The target was a multiubiquitin domain-containing protein from Actinomycetes, possibly just one domain of it.

Target sequence: MTATRTEPLAGSERQKEKDFVIVVNGVQHDLESAILHYEELVAIAFPVPPAPDTRYTVTYRKAKDPNHEGSLAPGQWVEVKKKGTIINVKTTNRS

The site combined strand residues, including Asp19, Val21, Val23, Arg61, Glu69 and Ile86, with loops carrying Lys62, Lys64 to His68, and Lys81 to Gly84. The binder was an antibody Fv, numbered here sequentially along each chain.

Starting heavy-chain and light-chain sequences: VH: QVQLLQGGAGLLKPSETLSLTCAVYGGSLSDYDWSWIRQPPGKGLEWIGEIYPEGVPFYNPSLESRISISVDTSKNQVFLRVRFVTAADTAVYFCSGTREGYEDGSILNIWGQGTMVTVSS VL: DIVMTQSPLSLPVTPGEPASISCRSSQSLEDSNGKSDLVWYLQKPGQAPHLLIYLASRRFSGVPGRFSGSGSGTDFTLKISRVEVEDVGVYYCMQDDSLMDTFGQGTKLEIK

Backbone model:
């Protein structure tokens, strides 16, 4: 009982099981979750925001859900395939 | 009307490097994801790997240490290399391009004619 | 890795009769929207494979209406309502939901 409740610790004793391989702005990322939110993808692409009010255009292809390709708005999410989902995150300069 | 024309050596000795090309006519490399698939004589299809327009390859794990897939945009070509070939690499090799439609889920799919590769024993 | 298992492996059919080919995956291919990334190909003799069905049930452009795909999750079926002579060849299912693409073993459809 105790093993299944606490055995996998995030980060330190994790099985290092990365079930998903995606590409964000041309760079591979190994992930544990199939569900990726707009905010997570932005943080992956731009860990340090270039400016406080930066807006982002997030597009995807080879995804599972909601479509094989499309765009994400803030608060939306995409379900990725175990491999090959492509994410592009660009900054948009709006006044 | 995109067409794929395959080229490269068809007869190899063991330990040589297999090099195959897939020339793209009537379209751009950036419009498709490119795959290599092989078929040993009388047997089924085996996925070798793929490469996306962003230049990132994905490989069949059983072959990963020996293969590379690349593109040359100046020549509008996709390449497959298989190092240290053996008789088990004897097969017809196909290239294929796939493009998924934006948000509607439609698909484009094209195949090369295949290149027979024989590795002597 | 997801294993794709087809049955039957050999399918002799009289022209005009229906045909049905089964494909089973070792893991569910279903996404959160209920769709499954399952593809059917036909390889006619001496040719490269060509796409028949994608997303388990959508006909590729130009594929005759006598071809239909169905199923979800782990169990999928390709049906030909009335087999024609030009339908001979080897049918493959394929999944592209895992870290690698995998094909079924193939089903050889022949006229008896």
């Amino acid at each position: 009982m105790t093993a299944t409740r606490t055995e996998p610790l995030a980060g330190s004793e994790r099985q290092k099981e990365k079930d998903f391989v995606i590409v964000v702005n041309g760079v591979q990322h190994d992930l544990e979750s199939a569900i990726l939110h707009y905010e997570e993808l932005v943080a992956i692409a731009f860990p340090v925001p270039p400016a406080p009010d930066t807006r982002y255009t997030v597009t995807y292809r080879k995804a599972k859900d909601p479509n094989h390709e499309g765009s994400l708005a803030p608060g939306q999410w995409v379900e990725v395939k175990k491999k090959g989902t492509i994410i592009n995150v660009k900054t948009t300069n709006r006044s | 009307q995109v067409q794929l024309l395959q080229g490269g050596a068809g007869l190899l000795k063991p330990s040589e490097t297999l090099s195959l090309t897939c020339a793209v006519y009537g379209g751009s490399l950036s419009d498709y994801d490119w795959s290599w698939i092989r078929q040993p004589p009388g047997k089924g299809l085996e996925w070798i790997g793929e490469i996306y327009p962003e230049g990132v390859p994905f490989y069949n794990p059983s072959l990963e240490s020996r293969i590379s897939i690349s593109v040359d945009t100046s020549k509008n070509q996709v390449f497959l290399r298989v190092r240290f070939v053996t008789a088990a690499d004897t097969a017809v090799y196909f290239c294929s391009g796939t493009r998924e439609g934006y948000e509607d889920g439609s698909i484009l799919n094209i195949w090369g004619q295949g290149t027979m590769v024989t590795v002597s024993s | 890795d997801i294993v794709m298992t087809q049955s039957p492996l050999s399918l002799p059919v009289t022209p005009g009769e229906p045909a049905s080919i089964s494909c089973r995956s070792s893991q569910s291919l279903e996404d959160s929207n209920g769709k499954s990334d399952l593809v059917w190909y036909l390889q006619k003799p001496g040719q490269a494979p060509h796409l028949l069905i994608y997303l388990a049930s959508r006909r590729f452009s130009g594929v005759p209406g006598r071809f239909s795909g169905s199923g979800s999750g782990t169990d999928f079926t390709l049906k030909i309502s009335r087999v024609e002579v030009e339908d001979v060849g080897v049918y493959y299912c394929m999944q592209d939901d895992s870290l690698m693409d995998t094909f079924g073993q193939g089903t050889k459809l022949e006229i008896k």

All structures and binding effects were computed rather than measured, and may be mistaken. Each design made one substitution in the reference, meaning the best design up to that point. Residues without a heavy-chain or light-chain label belong to the target.

Light-chain L99V, in CDR-L3, was predicted to be neutral. The leucine had packed against Lys83, whereas the valine hydrogen-bonded to that lysine through its backbone, and light-chain Leu55 lost its contact with His68. Leucine's extra length apparently offered little here. The starting design remained the reference.

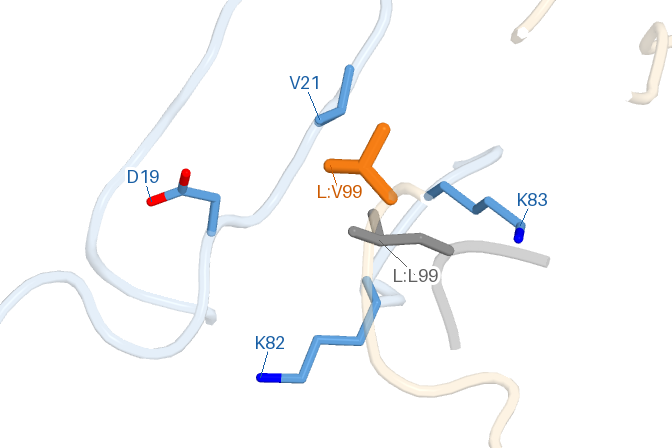
Light-chain L99V beside Asp19, Val21, Lys82 and Lys83, with the old side chain gray, the new one orange and the target's residues blue. In every panel, a dashed line is a polar contact in that particular model; the description keeps to bonds found in a majority of the models.

In CDR-H2, heavy-chain E54L was predicted to be harmless. The glutamate had formed a salt bridge with Arg61 and rested against Ile86. Leucine cannot pair with a charge, but its position was too uncertain to show whether anything compensated. It was not kept.

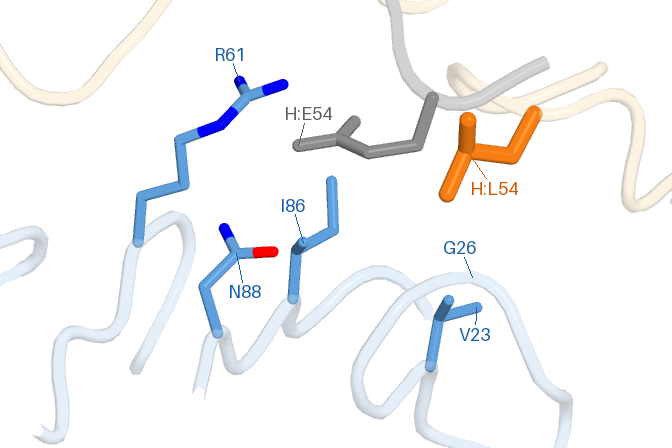
Heavy-chain E54L with Val23, Arg61 and Ile86.

Light-chain L99H was predicted to improve binding. In place of leucine's contact with Lys83, the histidine packed against Asp19 and Lys82 and hydrogen-bonded to the Asp19 backbone. A ring that can both pack and hydrogen-bond probably suited these charged surroundings better than leucine or valine. This design became the reference.

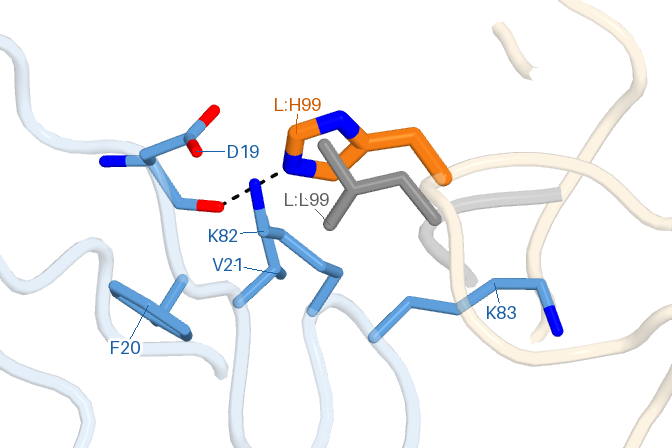
Light-chain L99H among Asp19, Phe20, Val21, Lys82 and Lys83.

Heavy-chain E100A, in CDR-H3, was predicted to be strongly deleterious. The glutamate had hydrogen-bonded to His68, and the alanine variant could not be placed reliably. A methyl group was probably too short to keep this part of the loop against the target, and the glutamate stayed.

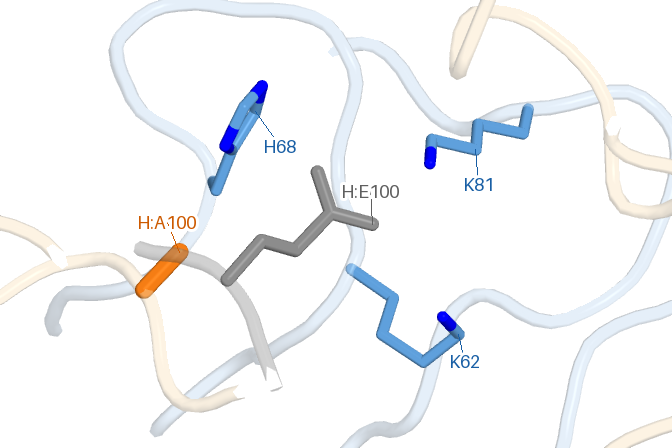
Heavy-chain E100A near Lys62, His68 and Lys81.

The CDR-L1 substitution light-chain N33R was predicted to impair binding severely. The asparagine had made hydrogen bonds to Asp65 and the Pro66 backbone; the variant had no dependable binding arrangement. Although arginine could in principle pair with Asp65, it may have been too long for a spot that a compact amide fitted. It was discarded.

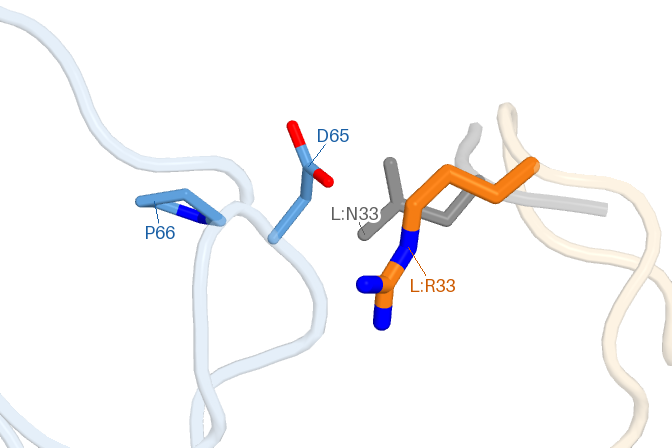
Light-chain N33R, laid onto the earlier design's pose, with Asp65 and Pro66.

Light-chain S98A, in CDR-L3, was predicted to be harmful. Serine and alanine alike only grazed Lys82 and Lys83, so direct contacts did not explain the result. The neighboring light-chain His99 did stop packing against Lys82, which suggested an indirect effect through the loop. The reference was unchanged.

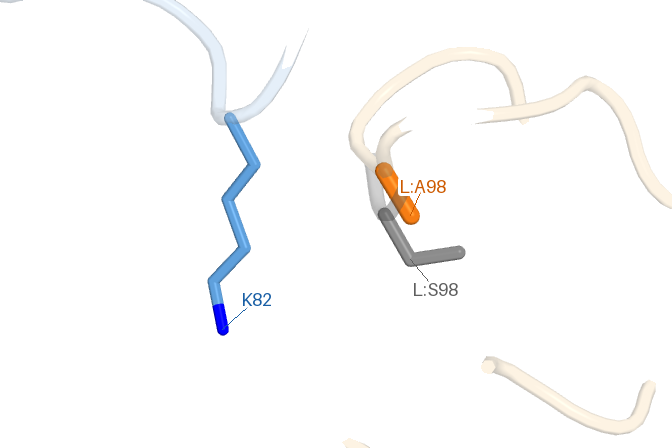
Light-chain S98A next to Lys82.

At the same position, light-chain S98G was predicted to be helpful. Glycine made as little contact as serine had, but light-chain Asp97 gained a backbone-to-backbone hydrogen bond with Lys82, and light-chain Asp31 and Asn33 now packed against Asp65. Glycine allows backbone angles that are costly for serine and alanine, which may have let the loop settle against the target. It joined light-chain His99 in the new reference.

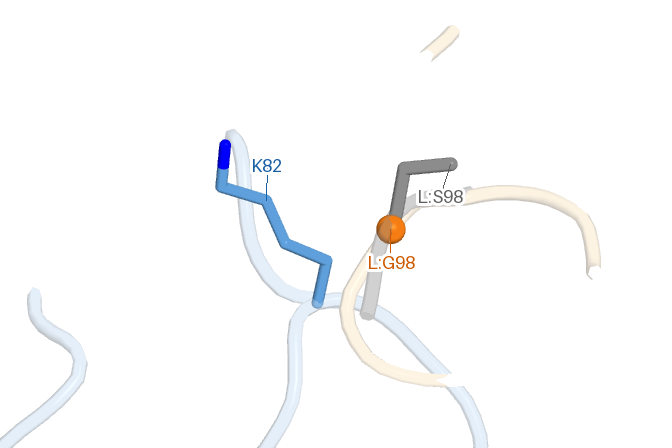
Light-chain S98G next to Lys82.

Light-chain E30W, in CDR-L1, was predicted to be neutral. Both residues hydrogen-bonded to Lys64 through their backbone, which probably explained why so different a side chain was tolerated. Light-chain Asp37 lost its hydrogen bond to His68 at no evident cost. The tryptophan was not carried forward.

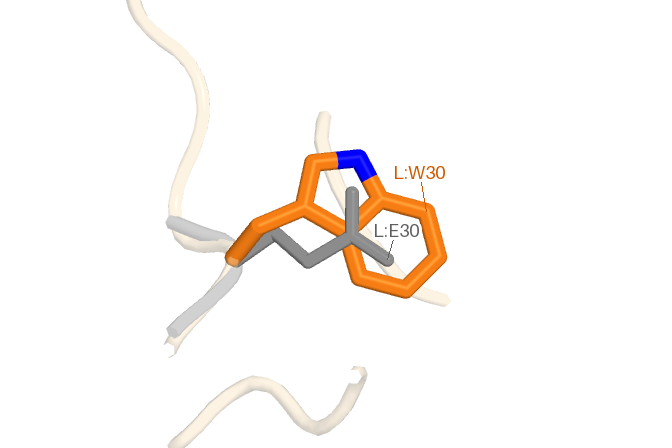
Light-chain E30W, with no target residue close enough to be drawn.

Heavy-chain R99Q, in CDR-H3, was predicted to be harmless. The arginine had paired with Glu69 in the starting design, but it had no consistent target contact in this reference, and neither did the glutamine. There seemed to be little to lose or gain, and the arginine stayed.

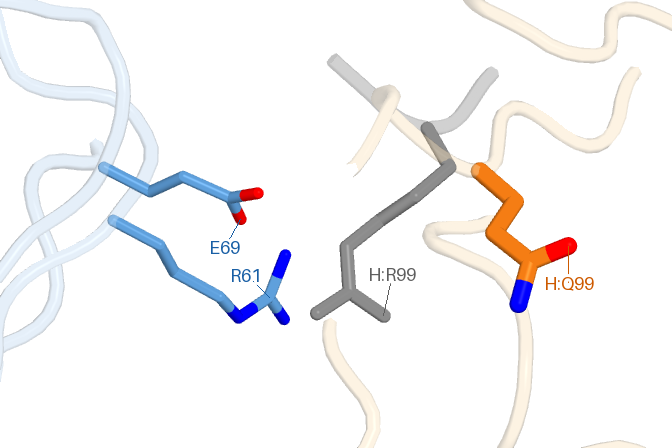
Heavy-chain R99Q near Arg61 and Glu69.

Light-chain D101F, in CDR-L3, was predicted to be very harmful. The aspartate had formed a salt bridge with Lys83, and with phenylalanine the complex could not be modelled with confidence. Removing a lysine's charge partner and putting a bulky nonpolar ring in its place was the likely cause. The substitution was dropped.

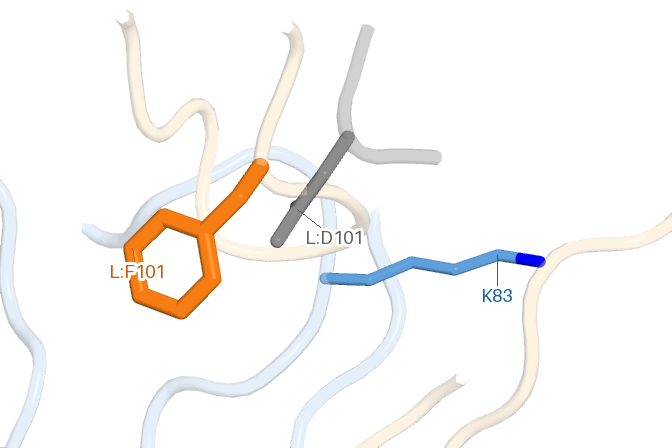
Light-chain D101F beside Lys83.

For light-chain D96E, also in CDR-L3, the predicted effect was neutral. Glutamate kept the salt bridge that aspartate had made with Lys81, the flexible lysine presumably accommodating the extra methylene. With nothing gained, the reference kept its aspartate.

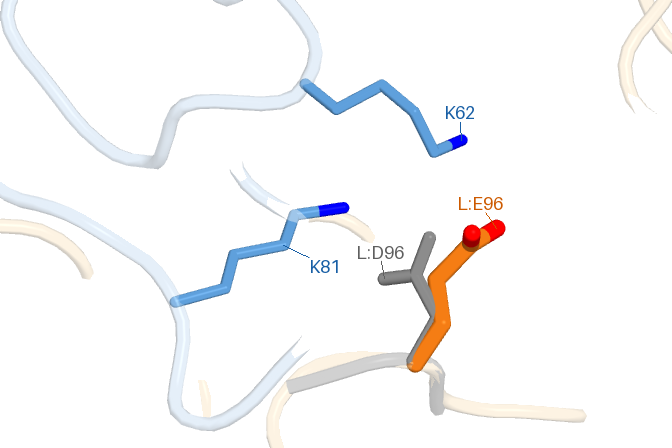
Light-chain D96E with Lys62 and Lys81.

Light-chain D101Y was predicted to impair binding sharply. The acid that had paired with Lys83 was again gone, and the variant's placement was uncertain. Tyrosine's hydroxyl was evidently no replacement for a carboxylate, though two aromatic substitutions could not separate lost charge from added bulk. The aspartate was retained.

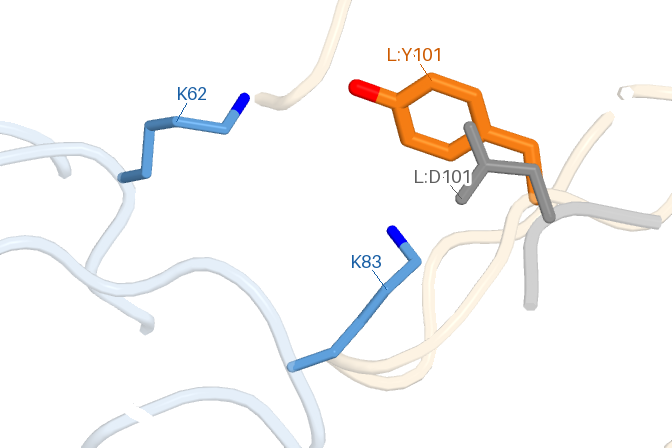
Light-chain D101Y, laid onto the earlier design's pose, with Lys62 and Lys83.

Heavy-chain E100Y was predicted to be beneficial. In this reference the glutamate had a salt bridge with Lys62 and a hydrogen bond to His68; the tyrosine packed against His68 instead. Lys62 also lost heavy-chain Asp33 as a partner but paired with heavy-chain Glu50, which now packed against Lys83 too. Heavy-chain Arg99 came to rest against Arg61, while light-chain Ser32 and Asn33 lost hydrogen bonds to Asp65.

Taken with the alanine result, this suggested that heavy-chain position 100 needed enough size to reach His68 more than it needed a charge. The design became the reference.

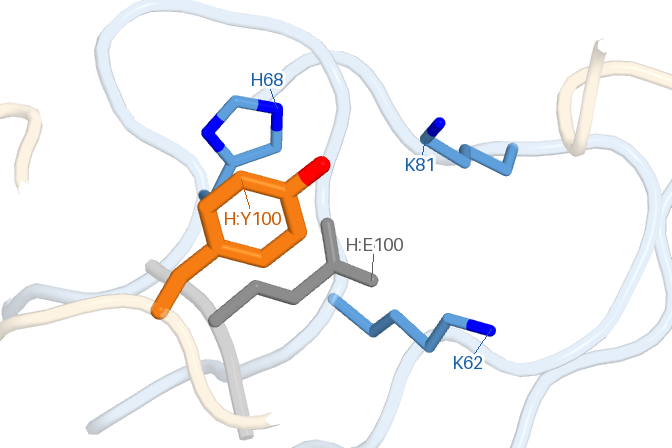
Heavy-chain E100Y with Lys62, His68 and Lys81.

Light-chain D96S was predicted to be deleterious. The salt bridge with Lys81 became a hydrogen bond, heavy-chain Glu50 lost its pairing with Lys62, and heavy-chain Glu103 left Asn67. New packing of light-chain Lys35 and Leu55 against Pro66 did not make up the difference. Since glutamate had been tolerated, negative charge seemed to matter more than exact length, and the serine was not kept.

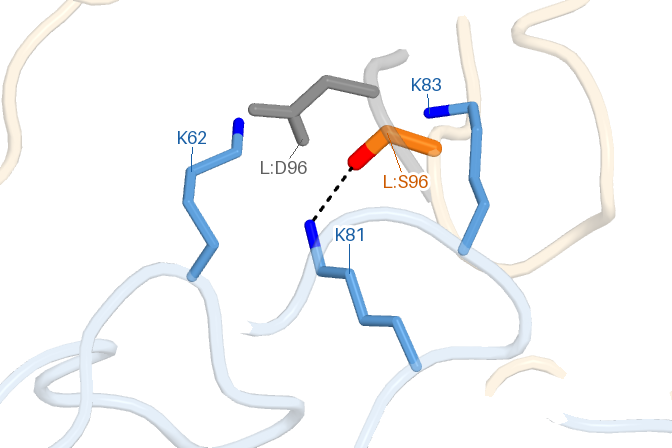
Light-chain D96S with Lys62, Lys81 and Lys83.

Heavy-chain R99P was predicted to be highly deleterious. In this reference the arginine paired with Glu69 and lay against Arg61 despite their like charges; proline held no lasting contact. Heavy-chain Tyr102 also lost its contacts with Glu69, Gly70 and Ser71, although heavy-chain Asp33 regained Lys62 and light-chain Ser32 regained Asp65. Glutamine had been tolerated, albeit in an earlier reference, so proline's constrained backbone may have done much of the damage by reshaping CDR-H3. It was discarded.

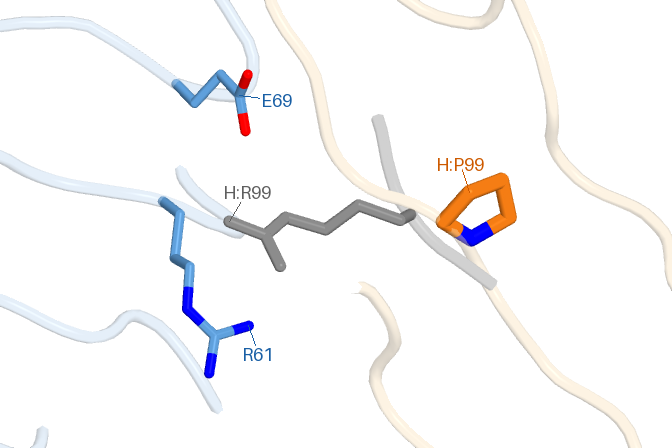
Heavy-chain R99P near Arg61 and Glu69.

Light-chain H99A was predicted to impair binding. The histidine had hydrogen-bonded to both the side chain and backbone of Asp19 and packed against Asp19 and Lys82, whereas alanine only brushed Lys82 and Lys83. CDR-H3 also lost contacts with Asn67, Glu69 and Ser71, while the light chain gained packing against Pro66. The result supported a role for the ring's reach and polarity, and the histidine stayed.

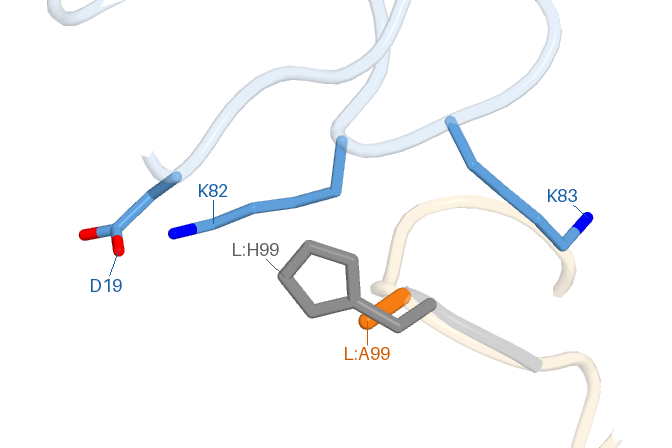
Light-chain H99A with Asp19, Lys82 and Lys83.

In CDR-L1, light-chain D31T was predicted to be neutral. Threonine kept the packing against Lys64 and Asp65 and turned a like-charge encounter with Asp65 into a hydrogen bond. Light-chain Ser32 and Asn33 also gained hydrogen bonds to Asp65, while light-chain Glu30 lost its backbone bond to Lys64. The contacts looked better, so they did not readily explain the unchanged outcome. The reference stood.

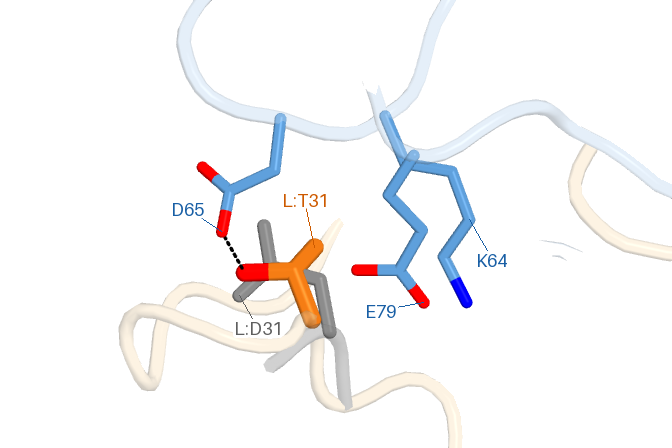
Light-chain D31T with Lys64, Asp65 and Glu79.

The best design overall carried light-chain L99H, light-chain S98G and heavy-chain E100Y. It was predicted to bind far better than the starting design, and its interface was modelled with confidence.

Final heavy-chain and light-chain sequences: VH: QVQLLQGGAGLLKPSETLSLTCAVYGGSLSDYDWSWIRQPPGKGLEWIGEIYPEGVPFYNPSLESRISISVDTSKNQVFLRVRFVTAADTAVYFCSGTRYGYEDGSILNIWGQGTMVTVSS VL: DIVMTQSPLSLPVTPGEPASISCRSSQSLEDSNGKSDLVWYLQKPGQAPHLLIYLASRRFSGVPGRFSGSGSGTDFTLKISRVEVEDVGVYYCMQDDGHMDTFGQGTKLEIK

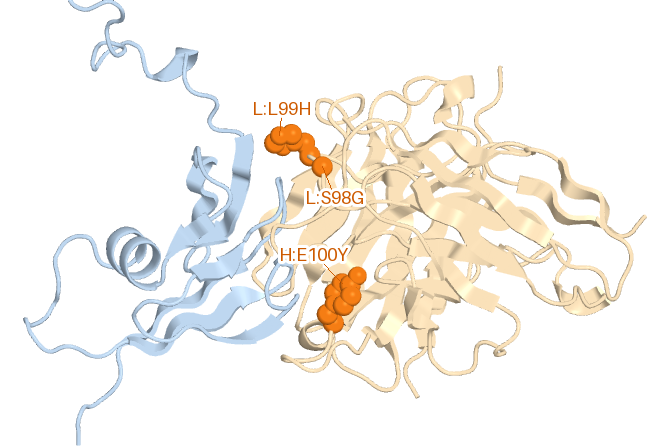
The whole final complex, with the target pale blue, the binder pale orange and the side chains that differ from the start as orange spheres.

Against this target, the predictions favored acidic side chains facing the lysines, above all aspartate at light-chain 101 for Lys83 and either aspartate or glutamate at light-chain 96 for Lys81. Light-chain Asp37 and Asp97 and heavy-chain Asp33 and Glu50 added salt bridges, while heavy-chain Tyr52, Val56 and Phe58 covered the nonpolar patch of Val21, Val23 and Ile86, though none of these was varied. Not every salt bridge was needed, since heavy-chain Glu54 could be replaced without a predicted penalty.

The predictions also favored a polar ring at light-chain 99 to reach Asp19, glycine beside it at light-chain 98, and an aromatic side chain at heavy-chain 100 to lie against His68. They argued against aromatics at light-chain 101, serine at light-chain 96, arginine at light-chain 33, proline at heavy-chain 99, and alanine at heavy-chain 100 or light-chain 98 or 99.